Mutating a nanobody against a lipocalin-like domain-containing protein from Flavobacteriaceae

The target sequence: MNSKRQILKLSLLISMFSLFTACSSDDSKTQNNINYETKILGTWNLISHISSNSITETRTTIVEIGSDYNYTIEFTNNPKFINTNGNYNVNIKETNNQNQTINFNEVINSNANQQEGFHIGEWSINNGKLITRVYDIEPNEPGSYELTTEIVELTDNRLVLKTNNSASSSNNYTVTGNTTLIYER

The starting nanobody, numbered sequentially along its chain: QVQLQESGGGLVQAGGSLRLSCAASGRTKSIYEMGWFRQAPGKEREFVATVRRRSGSIVYADFVKGRFTLSRDNAKNMVYLQMNSLKPEDTAVYYCGALVPKGPGSFGNLKTYWGQGTQVTVSS

Structure prediction before any mutation:
Amino acid sequence: MNSKRQILKLSLLISMFSLFTACSSDDSKTQNNINYETKILGTWNLISHISSNSITETRTTIVEIGSDYNYTIEFTNNPKFINTNGNYNVNIKETNNQNQTINFNEVINSNANQQEGFHIGEWSINNGKLITRVYDIEPNEPGSYELTTEIVELTDNRLVLKTNNSASSSNNYTVTGNTTLIYER
Amino acid sequence: QVQLQESGGGLVQAGGSLRLSCAASGRTKSIYEMGWFRQAPGKEREFVATVRRRSGSIVYADFVKGRFTLSRDNAKNMVYLQMNSLKPEDTAVYYCGALVPKGPGSFGNLKTYWGQGTQVTVSS
């Protein structure tokens, strides 16, 4: 409560002269982002990874189901980074254009030397959505990549994140679907 | 990051054959799917054939009708397209494409990498 008011004092004093007569809804959105930025902080235990996707061009469906969760995600402040730790399994079921299902498994494994998982990198909250960004330092792949994720639920002990994968399609590879991650603490 | 290099294009008479090759380098173990697309002048790029790296599942476009065969050499990170019974309608630039997750466990968060293409011209 007091830290929220102090942050508003510092950030809003500089910009208050230009915004008071224009729009009150901008203040409401700023307040909601600060609330989410406070509540999301700390460490969360992954309890569910479910993804369902389709590739139109190949008539393929892909379902991902997590299991054996021993995996955490931490949102830090100053700086706003994501730290992941531990592991879990993901079963991947592909159904091809002949309705045959093929199964295989992946292991997501994070430690101090390697961060793995759907959400990694820097984070911020904008318009009530979680933004995560990874700055790629590899040669020949300049810049960063960014993921926008819906915060479906955020309480003191439950975090539900849903990403619409349709926005990630590229030229003549049309992916549609969603990935939903559920965390508790 | 993944780099893709095509080879094997050229000029061939109708009914002839060509074999295209695509070599992948870089983060190749992260490739989810790899294959071939083509683009004729004035047309959109269209799917030809792809393979899922882990499952080995292969999907062909309907127009292929058994004339093209996709194969791979995972040890060399190579994908091949054997094109038989070629028709003038197969004339296009053929592109190798790869779907790569942006990070581990990030299916659905994919990036597509393209080669520069190889010209296939089928004369009548």

Every structure and outcome here is a computed prediction, and none comes from an experiment.

1. We begin with V59I in the binder's CDR2, and the predicted effect is neutral. Valine lies against target N97, while isoleucine meets target T58 and N96 instead. The extra carbon seems merely to exchange neighbors, and the starting design remains our reference.

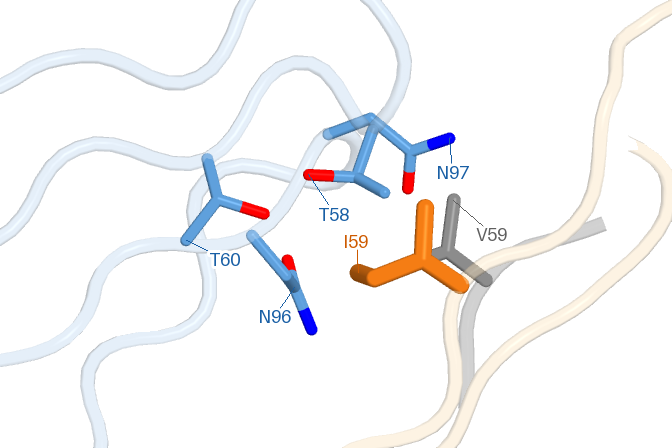
V59I near target T58, N96 and N97, with the old side chain gray, the new one orange and target residues blue. The close-ups each come from a single predicted structure, whose polar contacts are dashed; some don't hold up in repeat predictions, and the text doesn't count them.

2. Next comes S57R/N109S/Y113N, a large predicted loss. In the reference, binder N109 in CDR3 rests on target F118, while binder S57 and Y113 make little or no contact. The variant cannot be placed on the target with confidence, so we have no new contacts to inspect and cannot single out a cause.

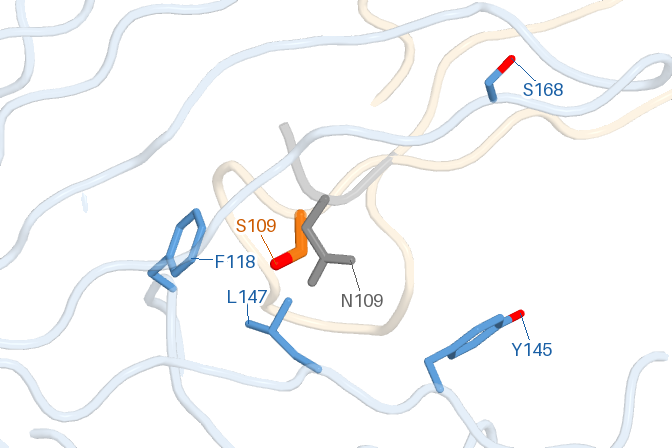
N109S with target F118, Y145 and L147.

3. S55L, in CDR2, is disfavored by the calculation. The serine hydrogen-bonds to target E94 and sits against target F104. Leucine is bulkier and has no hydroxyl to offer that carboxylate, which may explain the loss, although the variant's position on the target is too uncertain to tell.

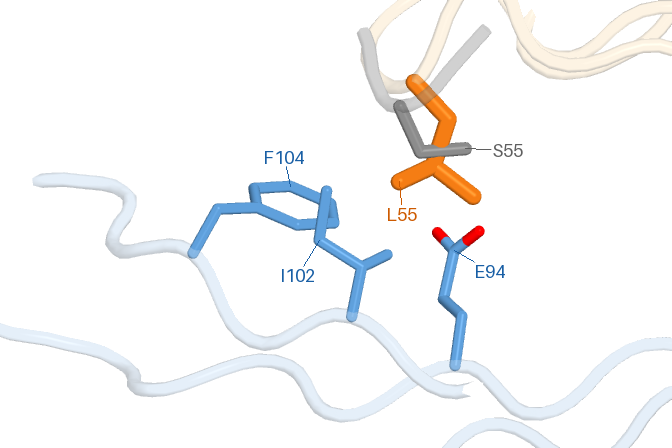
S55L with target E94, I102 and F104.

4. With Y32F/S55L/V59A, the predicted effect is strongly negative, and again no reliable complex emerges. Besides replacing the serine, this variant removes a hydroxyl from binder Y32, which grazes target I62 and E94, and shortens the valine beside target N97. It fares worse than S55L alone, suggesting that one or both additions carry a cost.

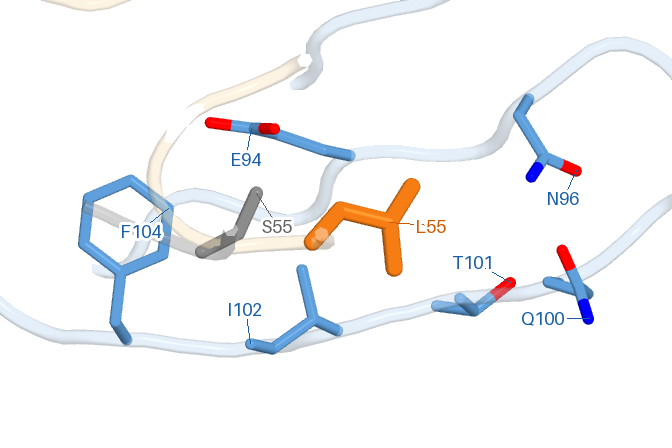
S55L with target E94, N96, I102 and F104.

5. Now we change CDR3 with K102P/S106N/F107W/L110A, and we get a predicted gain. The binder shifts on the target. Its W107 keeps the phenylalanine's contacts with target N53 and I62, reaches target N165 and V175, and hydrogen-bonds to target E64, something an indole can do and a phenyl ring cannot. Binder N106 settles against target F118 and hydrogen-bonds to target Y145, which binder P102 also touches, while binder A110 gives up the leucine's contact with target V175. The credit belongs to the set, which becomes the reference.

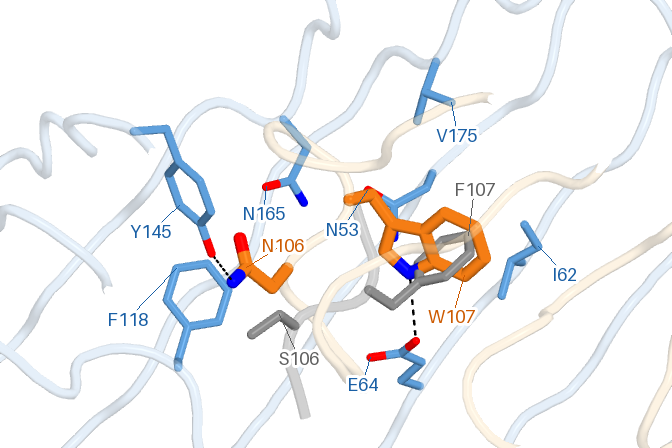
F107W and S106N with target N53, I62, E64, F118, Y145 and V175, the old binder laid onto the new pose.

6. R54S, back in CDR2, makes no appreciable predicted difference. The arginine forms a salt bridge with target E106 and leans on target F104, whereas serine only brushes F104. Apparently this ion pair adds little here, perhaps because water competes for both charges. We keep the arginine.

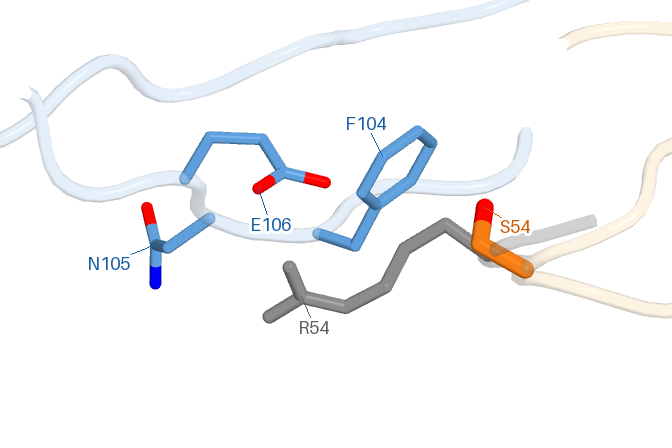
R54S with target F104 and E106.

7. For R27Y in CDR1, the calculation is indifferent. The arginine hardly reaches target D136 and E138, and the tyrosine lies against E138. A ring beside this acidic patch seems to offer no advantage, so the reference stands.

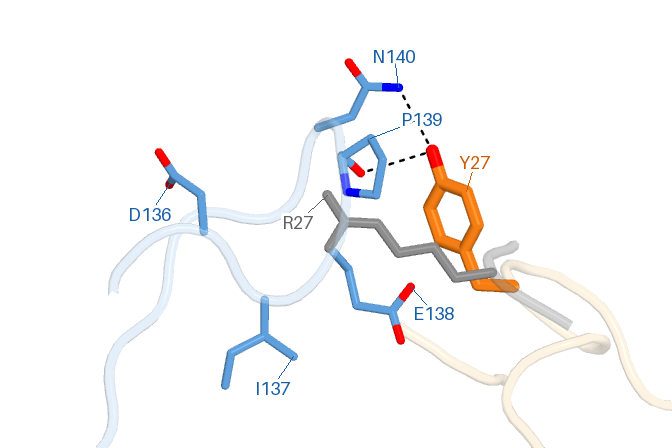
R27Y with target D136 and E138.

8. R54Y/S55P/I58R, all in CDR2, gives a predicted loss. Binder Y54 only skims target E106, and neither P55 nor R58 holds a steady contact. Gone are the serine's hydrogen bond to target E94 and its fit against target I102 and F104, and the binder moves. Since the arginine was dispensable in variant 6, proline at 55 is a plausible suspect, though it is not tested alone.

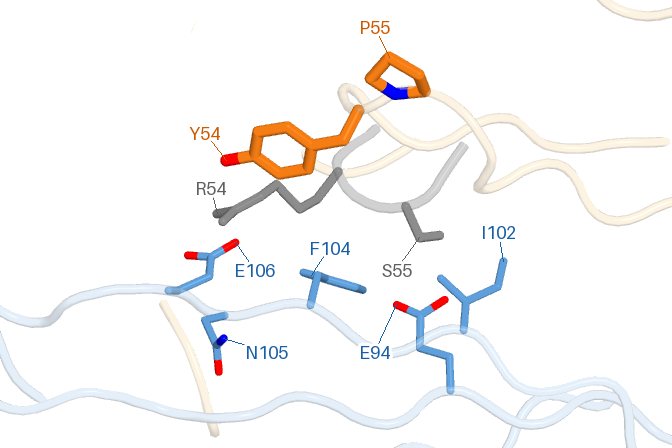
R54Y and S55P with target E94, I102, F104 and E106.

9. The single mutation E33A, in CDR1, is favored by the calculation. The glutamate hydrogen-bonds to target Y173, and alanine keeps only the packing against it. But the binder repositions, so that its G35 backbone now hydrogen-bonds to Y173 and its Y32 to target T60, while its R52 leaves T60. Removing a long, charged side chain probably lets the tyrosine nestle against the main chain. This is our new reference.

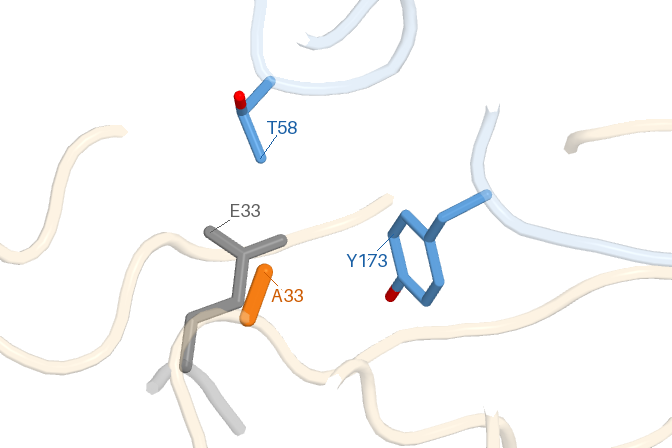
E33A with target T58 and Y173.

10. V59L produces a large predicted loss. In the current reference, the valine lies along target E57, T58 and R59, and leucine retains only T58. The binder shifts, its A33 and G35 lose target Y173, and its Y32 loses the bond to target T60. Isoleucine was tolerated in the starting design, so this may reflect a need for branching close to the backbone, or a tighter fit after the intervening mutations.

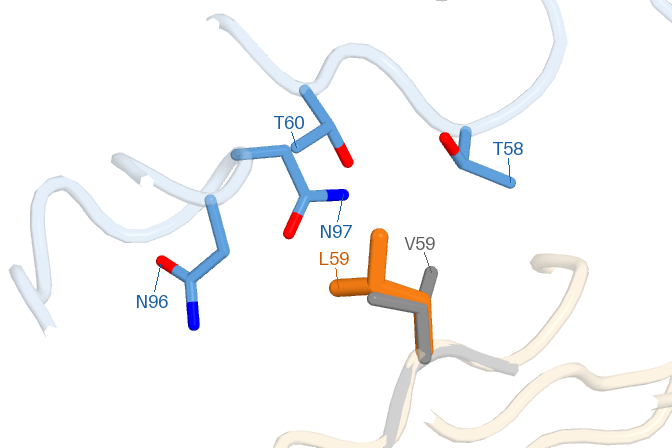
V59L with target T58, T60 and N97, the old binder laid onto the new pose.

11. For R52F/P104K/T112I, the predicted effect is positive. In CDR2, binder F52 trades a salt bridge with target E94 for broad packing across target I55, T58, T60 and E94, whose carbon atoms suit a flat ring. In CDR3, binder K104 leaves the proline's largely hydrophobic contacts to pair with target E116 and hydrogen-bond to the backbone of target V107. Binder I112 loses a hydrogen bond to the target Y173 backbone but fits against target A167, S168 and Y173. The pose adjusts as well, and we carry all three forward without knowing their separate shares.

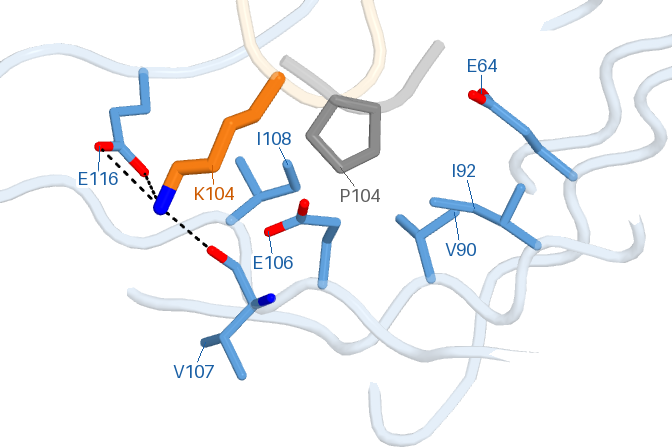
P104K with target I92, E106, V107, I108 and E116.

12. T50I/L99F/P102L/G105L is disfavored. Binder L102 gains contact with target V134, and binder L105 with target I108. However, binder I50 cannot make the threonine's hydrogen bond to target Y173, and binder F99 keeps Y173 but loses target I55 and V175. As the pose shifts, binder A33 and G35 also let go of Y173. The added hydrophobic contacts seem not to repay the disruption around that tyrosine.

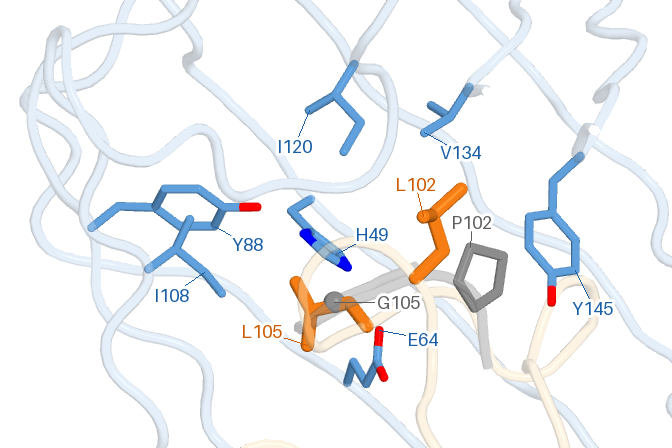
G105L and P102L with target H49, I108, V134 and Y145.

13. G105P, in CDR3, leaves the prediction essentially unchanged. Proline rests against target H49 and I108, which glycine scarcely touches, and binder K104 picks up a salt bridge with target E106. The contacts do not explain why no gain follows, and the glycine stays.

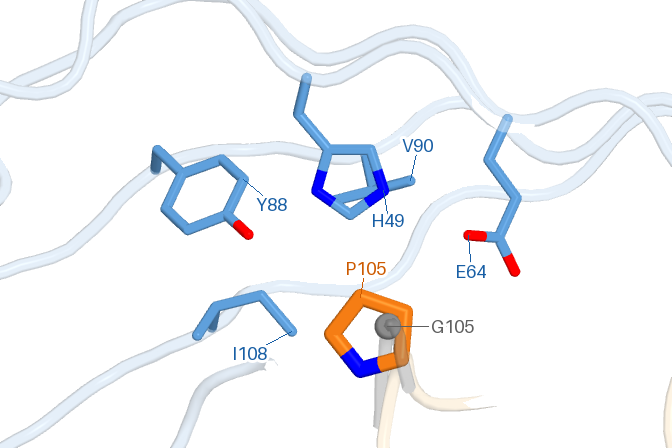
G105P with target H49, E64 and I108.

14. The calculation strongly disfavors R27Y/F52L/R54I/S55N. By now binder R27 forms salt bridges with target D136 and E141, so tyrosine removes more than it did in variant 7. Binder L52 makes only glancing contact where the phenyl ring spread out, I54 keeps target F104 but loses target E106, and N55 lacks the serine's bond to target E94. The binder moves and its hold on target Y173 loosens. Any of these changes could contribute.

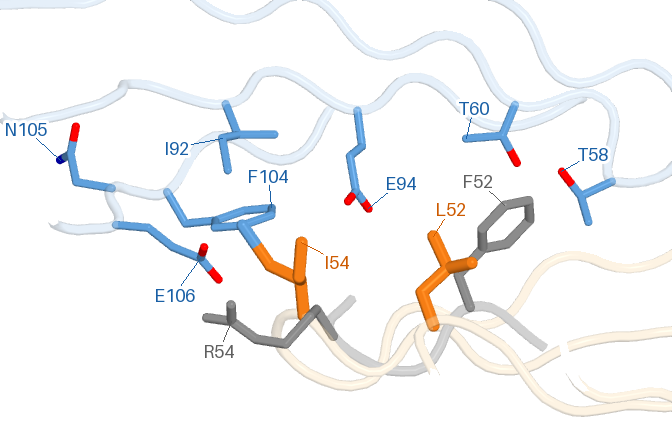
F52L and R54I with target T58, T60, E94, F104 and E106.

15. R27G/Y32L/P102S/N106T brings a large predicted loss. Both CDR1 positions lose steady contact: glycine cannot reach the target's acidic patch, and leucine gives up the tyrosine's packing on target I62 and hydrogen bond to target E94. In CDR3, binder S102 still touches target Y145, and binder T106 still touches target F118 but no longer bonds to its backbone. The lost polar interactions are a likely cause, though we cannot rank them.

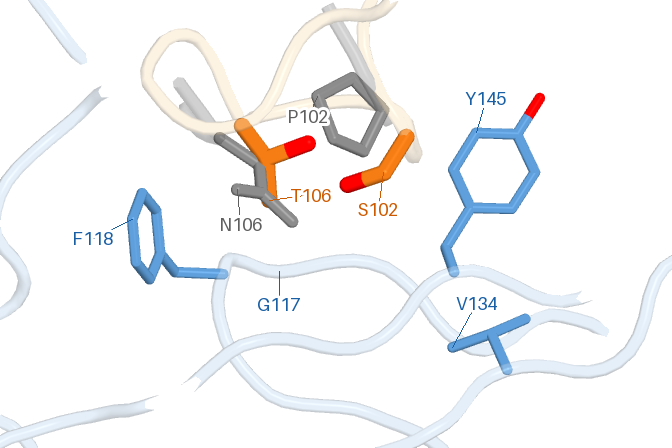
N106T and P102S with target F118 and Y145.

16. With F52Y/W107L/A110T, the predicted effect is strongly negative. Binder Y52 adds hydrogen bonds to target T58 and T60. But binder L107 keeps only target N53 and I62, losing target E64, N165 and V175, and binder T110 loses the alanine's backbone bond to target S166 and contact with target A167. Binder A33, G35 and T50 also lose contacts with target Y173. These losses appear to outweigh the new bonds, without showing that tyrosine at 52 is itself harmful.

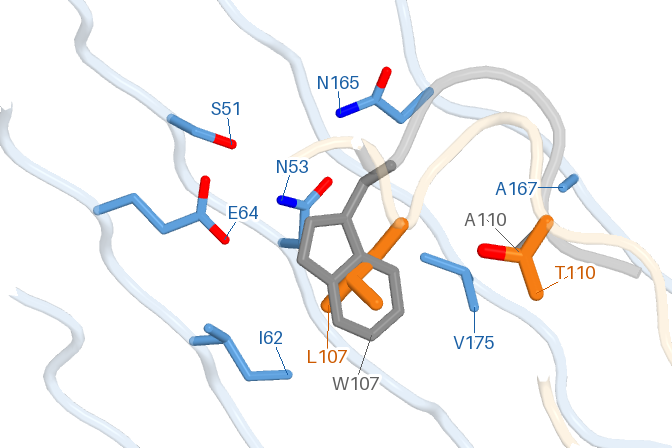
W107L and A110T with target N53, I62, E64, N165, A167 and V175.

The best design overall is variant 11, which carries E33A/R52F/K102P/P104K/S106N/F107W/L110A/T112I. It shows a large predicted gain over the start, and its interface is modelled with confidence.

Its sequence: QVQLQESGGGLVQAGGSLRLSCAASGRTKSIYAMGWFRQAPGKEREFVATVFRRSGSIVYADFVKGRFTLSRDNAKNMVYLQMNSLKPEDTAVYYCGALVPPGKGNWGNAKIYWGQGTQVTVSS

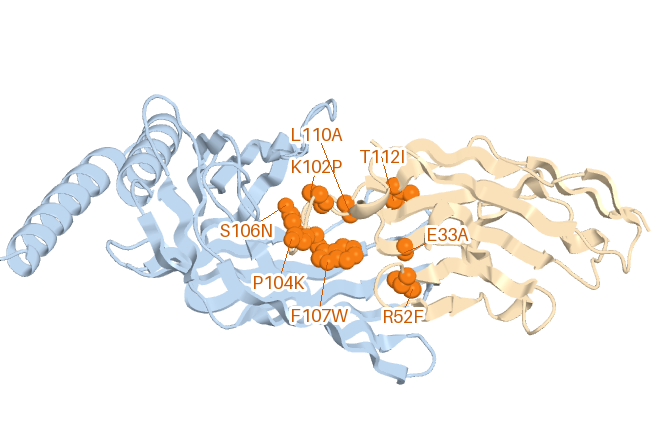
The final complex, with the target pale blue, the binder pale orange and side chains that differ from the start as orange spheres.

So what does this target want? The predictions favor a close fit around target Y173, supplied by a small alanine at binder 33, the G35 backbone, the T50 hydroxyl, and nonpolar F37, L99 and I112. In CDR2, they favor an aromatic ring at 52 across target I55, T58 and T60, serine at 55 to bond with target E94, and a compact valine at 59. In CDR3, they favor tryptophan at 107, combining broad packing with a bond to target E64, supported by P102 on target Y145, N106 on target F118 and A110 beside target A167. Binder R27 and K104 complement acidic target residues, and binder Y32 offers another hydroxyl to target E94. Many of these preferences rest on mutations made together, so they are tentative position by position.

The clearest things to avoid, as modelled, are glutamate at binder 33 and leucine at 55 or 59, followed by combinations that loosen the fit around target Y173. Binder positions 54 and 105 tolerate the single substitutions tried, and they show that a salt bridge or an extra contact need not bring a predicted gain.